User: The target is a DUF1433 domain-containing protein from Staphylococcus epidermidis: MKRKSQKQNIMMNKKKITLFLKYNMKDFRGIKFTEHKRNQMGNFVFKGYVNDDKNKNFTATAYHDDDYQFEGTIGWSEGLSELEKVDLKSVSEIKKEEKNKKDEN

The starting design is an 80-residue minibinder: MESFEERVDRRFRELIEKAKKKAEDLEALLAIREDMKKLAKELLEEAESEEEIKIVEVKARRYQRRLLFLILENLWNNDN

Co-folded model of the target and the binder:
């Protein structure tokens, strides 16, 4: 795998994780990624935190097989769970809603 | 007396506290994950309304996410 395509893949997954957390958390003000590495199956795993609060942290595994939706492959601390909205949306649902909203305007 | 929602929270929290105590034991965490799935099924069978069903579904998802975090932390710490 070329270094360029791996870097692009990392950036794409960070954007999807960010989109997922942005829309599913109350009071989302920002995100920082602290680490990433490949697991033994070759998938990237990402760690970070939300709202400049290291107690609002998460760990996410990027699976190609689920088209990087993260709904079932991201876990988060009790601190971050306090920000959860009642009904969580997948990355696909969020992107579809953003497209529909853009088309109406 | 404990409401249905309070009982749902209590039973899931008991599993999360057990998982926290066993955070370094992946096999135990996976067993607790299966216990949590079974608990969700039991609570759905006990639910007497659509509101109570929604409570179980929402709470189960949230606690399953909490357990997933513990599992992912274990895997991160033990990954070579």
């Amino acid at each position: 795998m070329k270094r360029k395509s791996q870097k692009q893949n990392i950036m794409m997954n960070k954007k999807k994780i960010t989109l997922f957390l942005k829309y599913n958390m109350k009071d989302f003000r920002g995100i920082k990624f602290t680490e990433h590495k490949r697991n033994q199956m070759g998938n990237f795993v990402f760690k970070g935190y939300v709202n400049d609060d290291k107690n609002k942290n998460f760990t996410a595994t990027a699976y190609h097989d689920d088209d990087y939706q993260f709904e079932g492959t991201i876990g988060w601390s009790e601190g971050l769970s306090e920000l959860e909205k009642v009904d969580l949306k997948s990355v696909s649902e969020i992107k579809k809603e953003e497209k529909n909203k853009k088309d109406e305007n | 007396m404990e409401s249905f929602e309070e009982r749902v929270d209590r039973r899931f929290r008991e599993l999360i506290e057990k998982a926290k105590k066993k955070a370094e034991d992946l096999e135990a965490l996976l067993a607790i994950r299966e216990d949590m799935k079974k608990l969700a099924k039991e609570l759905l069978e006990e639910a007497e309304s659509e509101e109570e069903i929604k409570i179980v579904e929402v709470k189960a998802r949230r606690y399953q996410r909490r357990l997933l975090f513990l599992i992912l932390e274990n895997l991160w710490n033990n990954d070579n």

Where do they meet?

Model: The binder's third helix lies across the target's strands, with charged target residues K47, E78, E84 and D87 around it. All structures and outcomes here are computed predictions, untested by experiment. Each trial is compared with the parent, the best design so far.

User: Trial 1 combines R61E, R66L and E73M. In the parent, these residues form salt bridges with target D87, E78 and K47, respectively. What happens?

Model: The variant ranks far worse and has no reliable placement on the target. Giving up those charge pairs is a plausible cause, though no single mutation can be blamed.

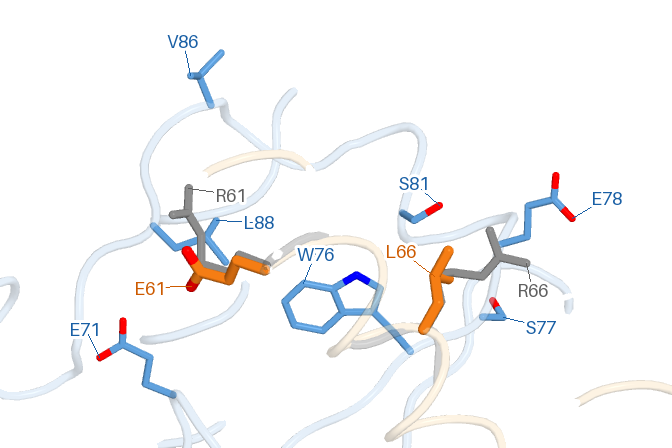
R66L and R61E on the parent's pose near target E78 and V86, with old side chains gray, new ones orange and target residues blue. These views use one predicted model apiece and draw its polar contacts as dashes; the text follows the consensus of the predictions, so the two can differ.

User: Binder W76 rests against target E35, H36, K37, V45 and K47. What does W76N do?

Model: It is predicted to diminish binding sharply, leaving the pose uncertain. Asparagine is probably too small and polar to replace the broad indole ring.

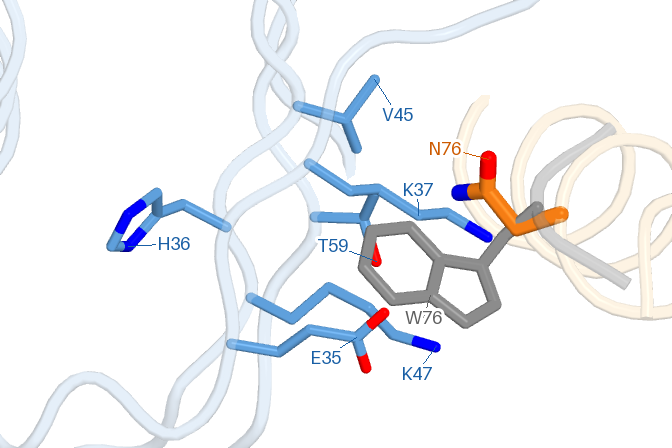
Binder W76N beside target E35, H36, K37, V45 and K47.

User: And E73R? The glutamate pairs with target K47 and hydrogen-bonds to target T59.

Model: This is a much poorer predicted binder, with no dependable pose. Arginine would put a positive charge beside the target's lysine, likely turning attraction into repulsion.

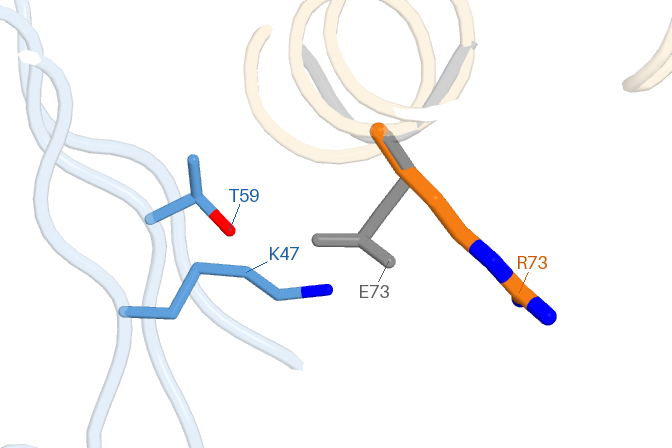
E73R laid onto the parent's pose, with target K47 and T59.

User: R66K changes the arginine that lies against target E78 and pairs with its charge. How does it compare?

Model: It ranks about level, so the parent stays. Lysine keeps the salt bridge, which may be why the swap matters little.

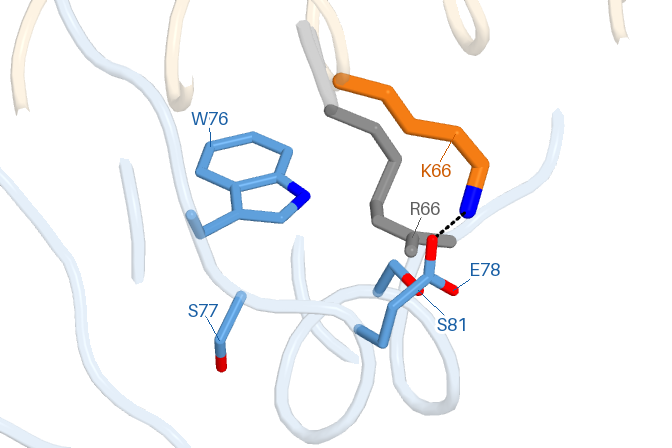
R66K near target S77, E78 and S81.

User: What about W76R, replacing the binder's ring over target K37, V45 and K47?

Model: It is far inferior by the score, and no trustworthy pose emerges. Arginine brings positive charge toward the target's lysines and, like asparagine, presumably cannot supply the ring's packing.

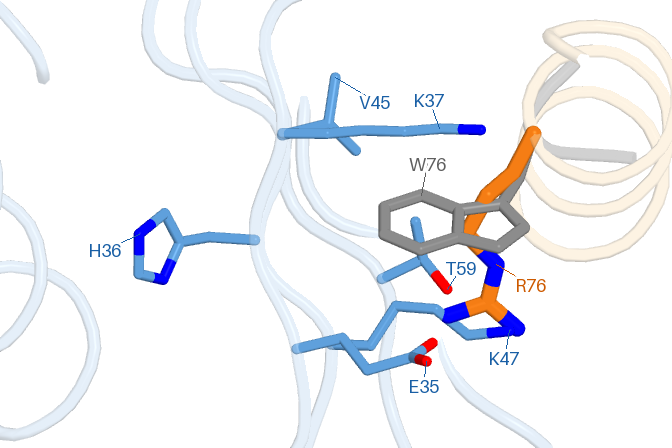
Binder W76R overlaid on the parent's pose, by target E35, K37, V45 and K47.

User: Trial 6 makes L68F, F69Y and E73L. Binder L68 touches target T73 to G75, F69 covers target F58, T59 and G75 to S77, and E73 pairs with target K47. The result?

Model: Predicted binding is greatly diminished, and the binder cannot be placed with confidence. Larger side chains may crowd the strands, and leucine cannot form the salt bridge, but these effects are not separated.

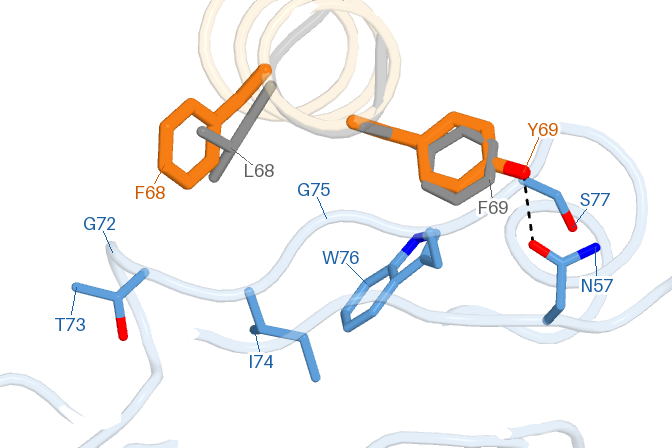
F69Y and L68F with target N57 and the stretch from G72 to S77.

User: Trial 7 makes R65Y, R66M and L68M. Binder R65 hydrogen-bonds to the backbone of target E71 and I74, R66 pairs with target E78, and L68 lies along target T73 to G75. How does it fare?

Model: It ranks far better and becomes the parent. Binder Y65 packs against target I74, W76 and L88, with a backbone-to-backbone hydrogen bond to that tryptophan. M66 meets target E78 and S81, and M68 meets target I74 and G75. Elsewhere, binder R13 gains a salt bridge to target E78, R61 reaches target L88, and R62 touches target S81 while losing its bridge to target E84. Added hydrophobic packing probably helps, though the credit belongs to the mutations as a group.

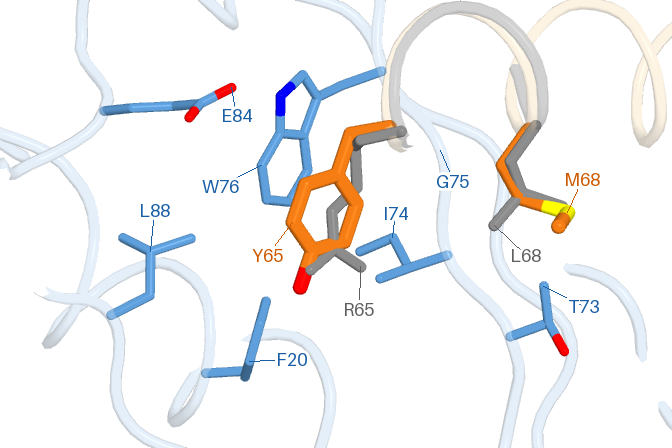
R65Y and L68M with target I74, G75, W76 and L88.

User: K20, on the binder's first helix, only grazes target E78. What comes of K20R?

Model: It gives a better predicted binder and is carried forward. R20 forms a salt bridge with target E78, probably because arginine reaches a little farther.

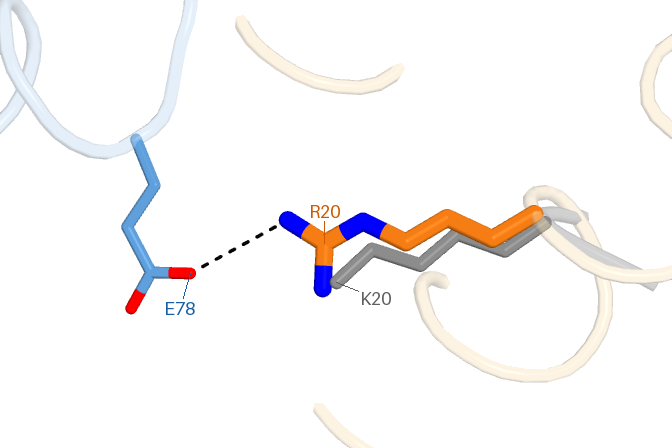
K20R beside target E78.

User: I16, on the same helix, has no lasting contact with the target. Does I16L matter?

Model: The ranking is essentially unchanged, and the parent keeps I16. Leucine also makes no steady contact, consistent with a conservative swap outside the interface.

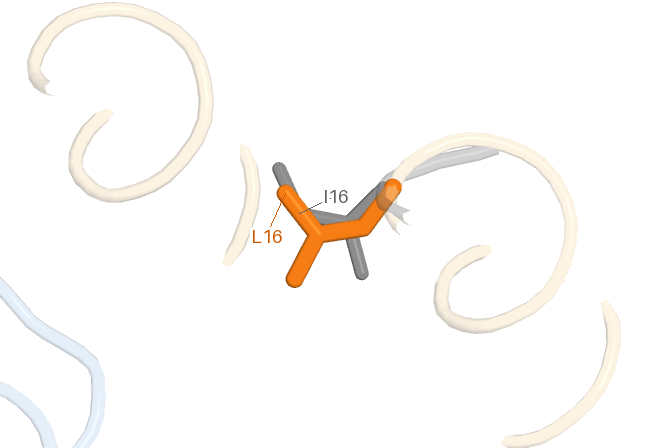
I16L, with no target residue near enough to draw.

User: Trial 10 joins F69A, L72I and D79T. Binder F69 spans target N57 to T59 and G75 to S77, L72 touches target T59 and I74, and loop residue D79 contacts target K37, N39 and Q40. What follows?

Model: By the score, the variant is far inferior. A69 retains only target G75 and W76, I72 adds target T61 and T73, and T79 loses the aspartate's hydrogen bonds. Hydrogen bonds from binder E73 to target T59 and from binder W76 to target K37 also disappear. Removing the phenyl ring may leave a gap, but the other mutations could matter as much.

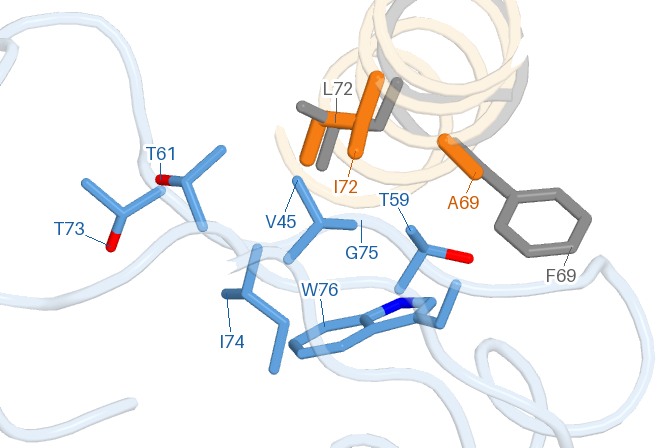
L72I and F69A near target T59, T61 and T73 to W76.

User: How about R13E, Y65H and W76F together? Binder R13 pairs with target E78, Y65 sits against target I74, W76 and L88, and binder W76 covers the patch around target K37.

Model: They are predicted to diminish binding greatly. E13 puts a negative charge near target E78, H65 loses target L88, and F76 loses target H36. Repulsion and smaller rings could each contribute.

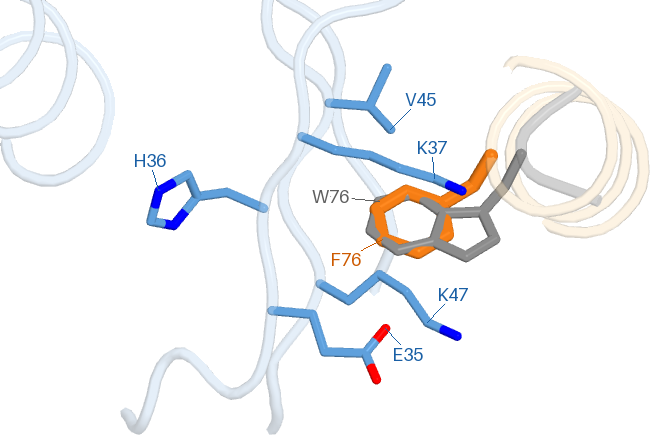
Binder W76F with target E35, H36, K37, V45 and K47.

User: What if Y65I alone replaces the tyrosine against target I74, W76 and L88?

Model: That is a far poorer predicted binder, without a reliable pose. Hydrophobicity alone seems insufficient here, and a short, branched side chain may lack the necessary reach.

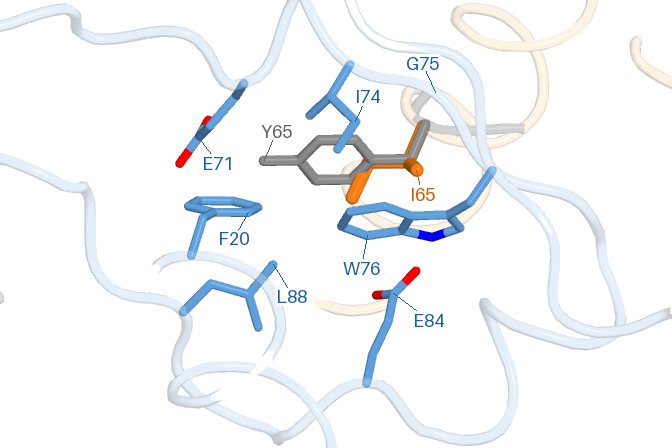
Y65I placed on the parent's pose, near target I74, W76 and L88.

User: And L72I by itself, where leucine touches target T59 and I74?

Model: It ranks far worse. Isoleucine touches the same residues, so the contacts do not explain the drop. Branching next to the backbone may suit the helix less well. This also means the loss in trial 10 cannot simply be assigned to F69A.

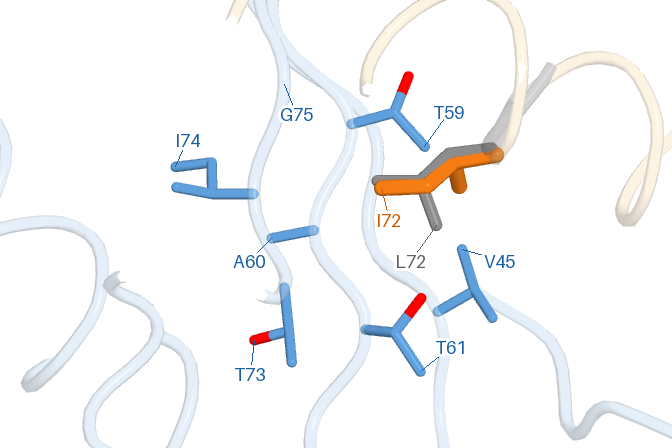
L72I among target T59, T61, T73 and I74.

User: Binder M66 lies against target E78 and S81. How does M66V do?

Model: It is much inferior by the score. Valine keeps target E78 but loses S81, and binder D79 loses its contacts with target Q40. Since arginine and lysine perform alike here in the starting design, a long, flexible side chain may be what matters.

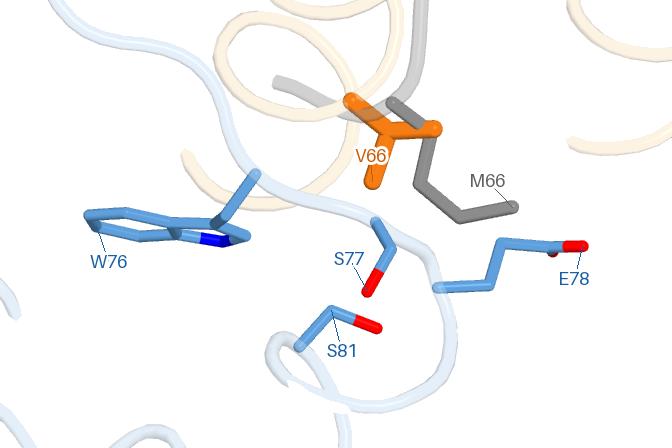
M66V beside target E78 and S81.

User: K54H changes the lysine that forms a salt bridge with target D87. What is the effect?

Model: Predicted binding is diminished. Histidine only brushes target V86 and the bridge is gone, presumably because it is shorter and mostly uncharged.

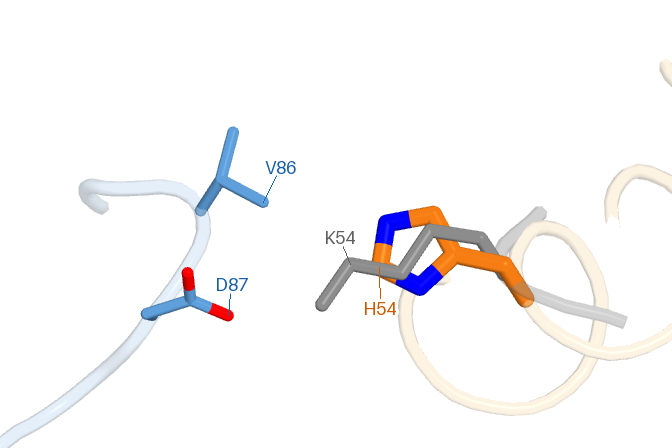
K54H with target V86 and D87.

User: Trial 16 combines Y65R, E73Y and W76D. The old residues meet the target around I74, K47 and K37, respectively. Where does it rank?

Model: Far worse, with no dependable placement. Losing both aromatic contacts and the salt bridge to target K47 probably disrupts much of the interface, though each mutation's share is unknown.

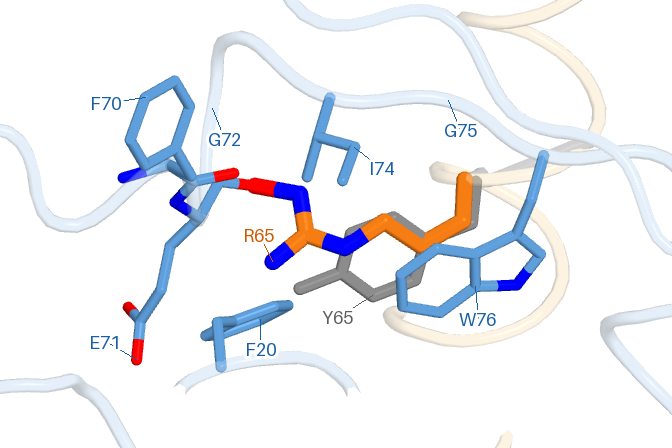
Y65R near target E71, I74, G75 and W76.

User: Binder V58 makes only glancing contact with target V86. What about V58I?

Model: The result is a poorer predicted binder. Isoleucine still hardly reaches target V86, while distant binder D79 stops packing against target Q40. The local contacts offer no clear explanation.

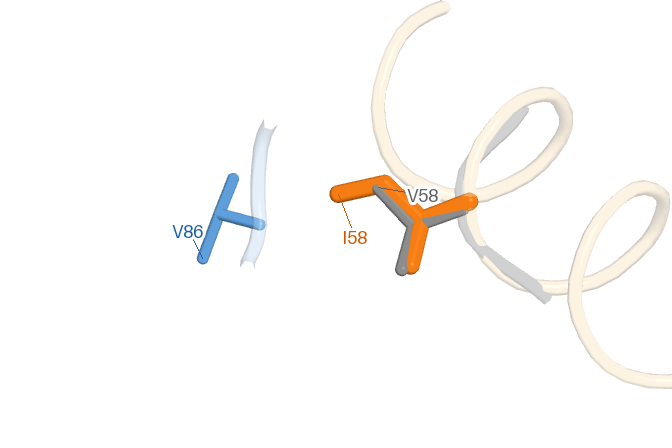
V58I next to target V86.

User: Trial 18 makes E24D, E50P and F69H. Binder E24, in a loop, and E50, in the third helix, have no steady target contact, while F69 spans target N57 to T59 and G75 to S77. What happens?

Model: It is about equal by the score, so the parent stays. H69 packs against target G75 to S77 and hydrogen-bonds to target N57 and the S77 backbone, while binder D79 no longer packs against target Q40. The new hydrogen bonds may offset the lost packing, although F69H is not tested alone.

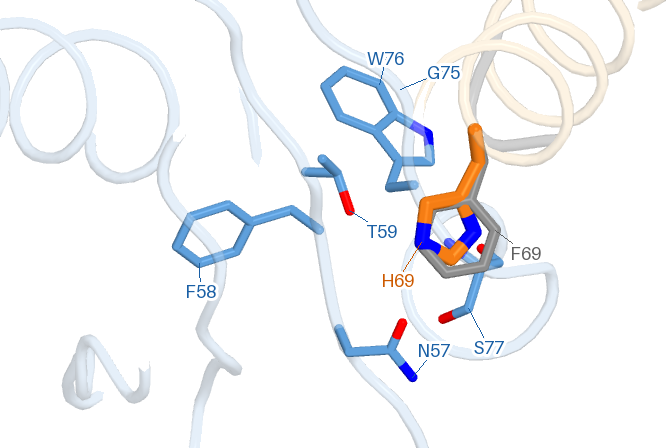
F69H with target N57 to T59 and G75 to S77.

User: Which design is best overall?

Model: The one from trial 8, carrying K20R, R65Y, R66M and L68M. It ranks far better than the start and has a confidently predicted interface: MESFEERVDRRFRELIEKARKKAEDLEALLAIREDMKKLAKELLEEAESEEEIKIVEVKARRYQYMLMFLILENLWNNDN

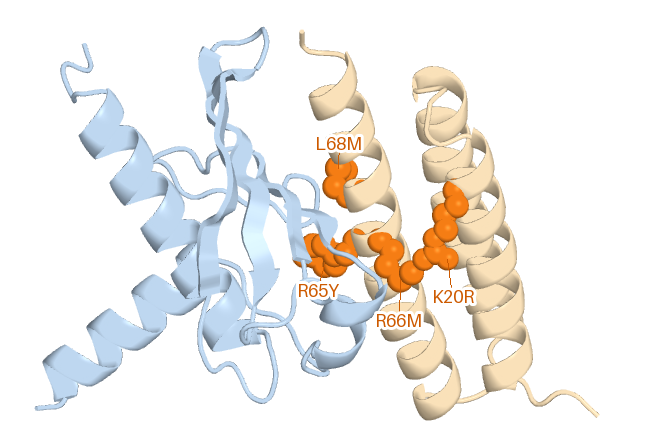
The final complex, with the target pale blue, the binder pale orange and side chains that differ from the start as orange spheres.

User: What does this target want from a binder?

Model: The predictions favor a helix with an aromatic and hydrophobic face across the target's strands. On the binder, that means tyrosine at 65 against target I74, W76 and L88, leucine at 72 against target T59 and I74, and tryptophan at 76 over target K37 and V45. Position 69 accommodates phenylalanine and apparently histidine. Methionines at 66 and 68 are favored together with Y65, though the separate value of M68 is unknown.

Around that face, they favor complementary charges: binder R13 and R20 toward target E78, K54 toward target D87, and E73 toward target K47. They argue against reversing or removing those charges, against asparagine or arginine at binder position 76, and against side chains branched next to the backbone at 65, 66 and 72, even when the swap looks conservative.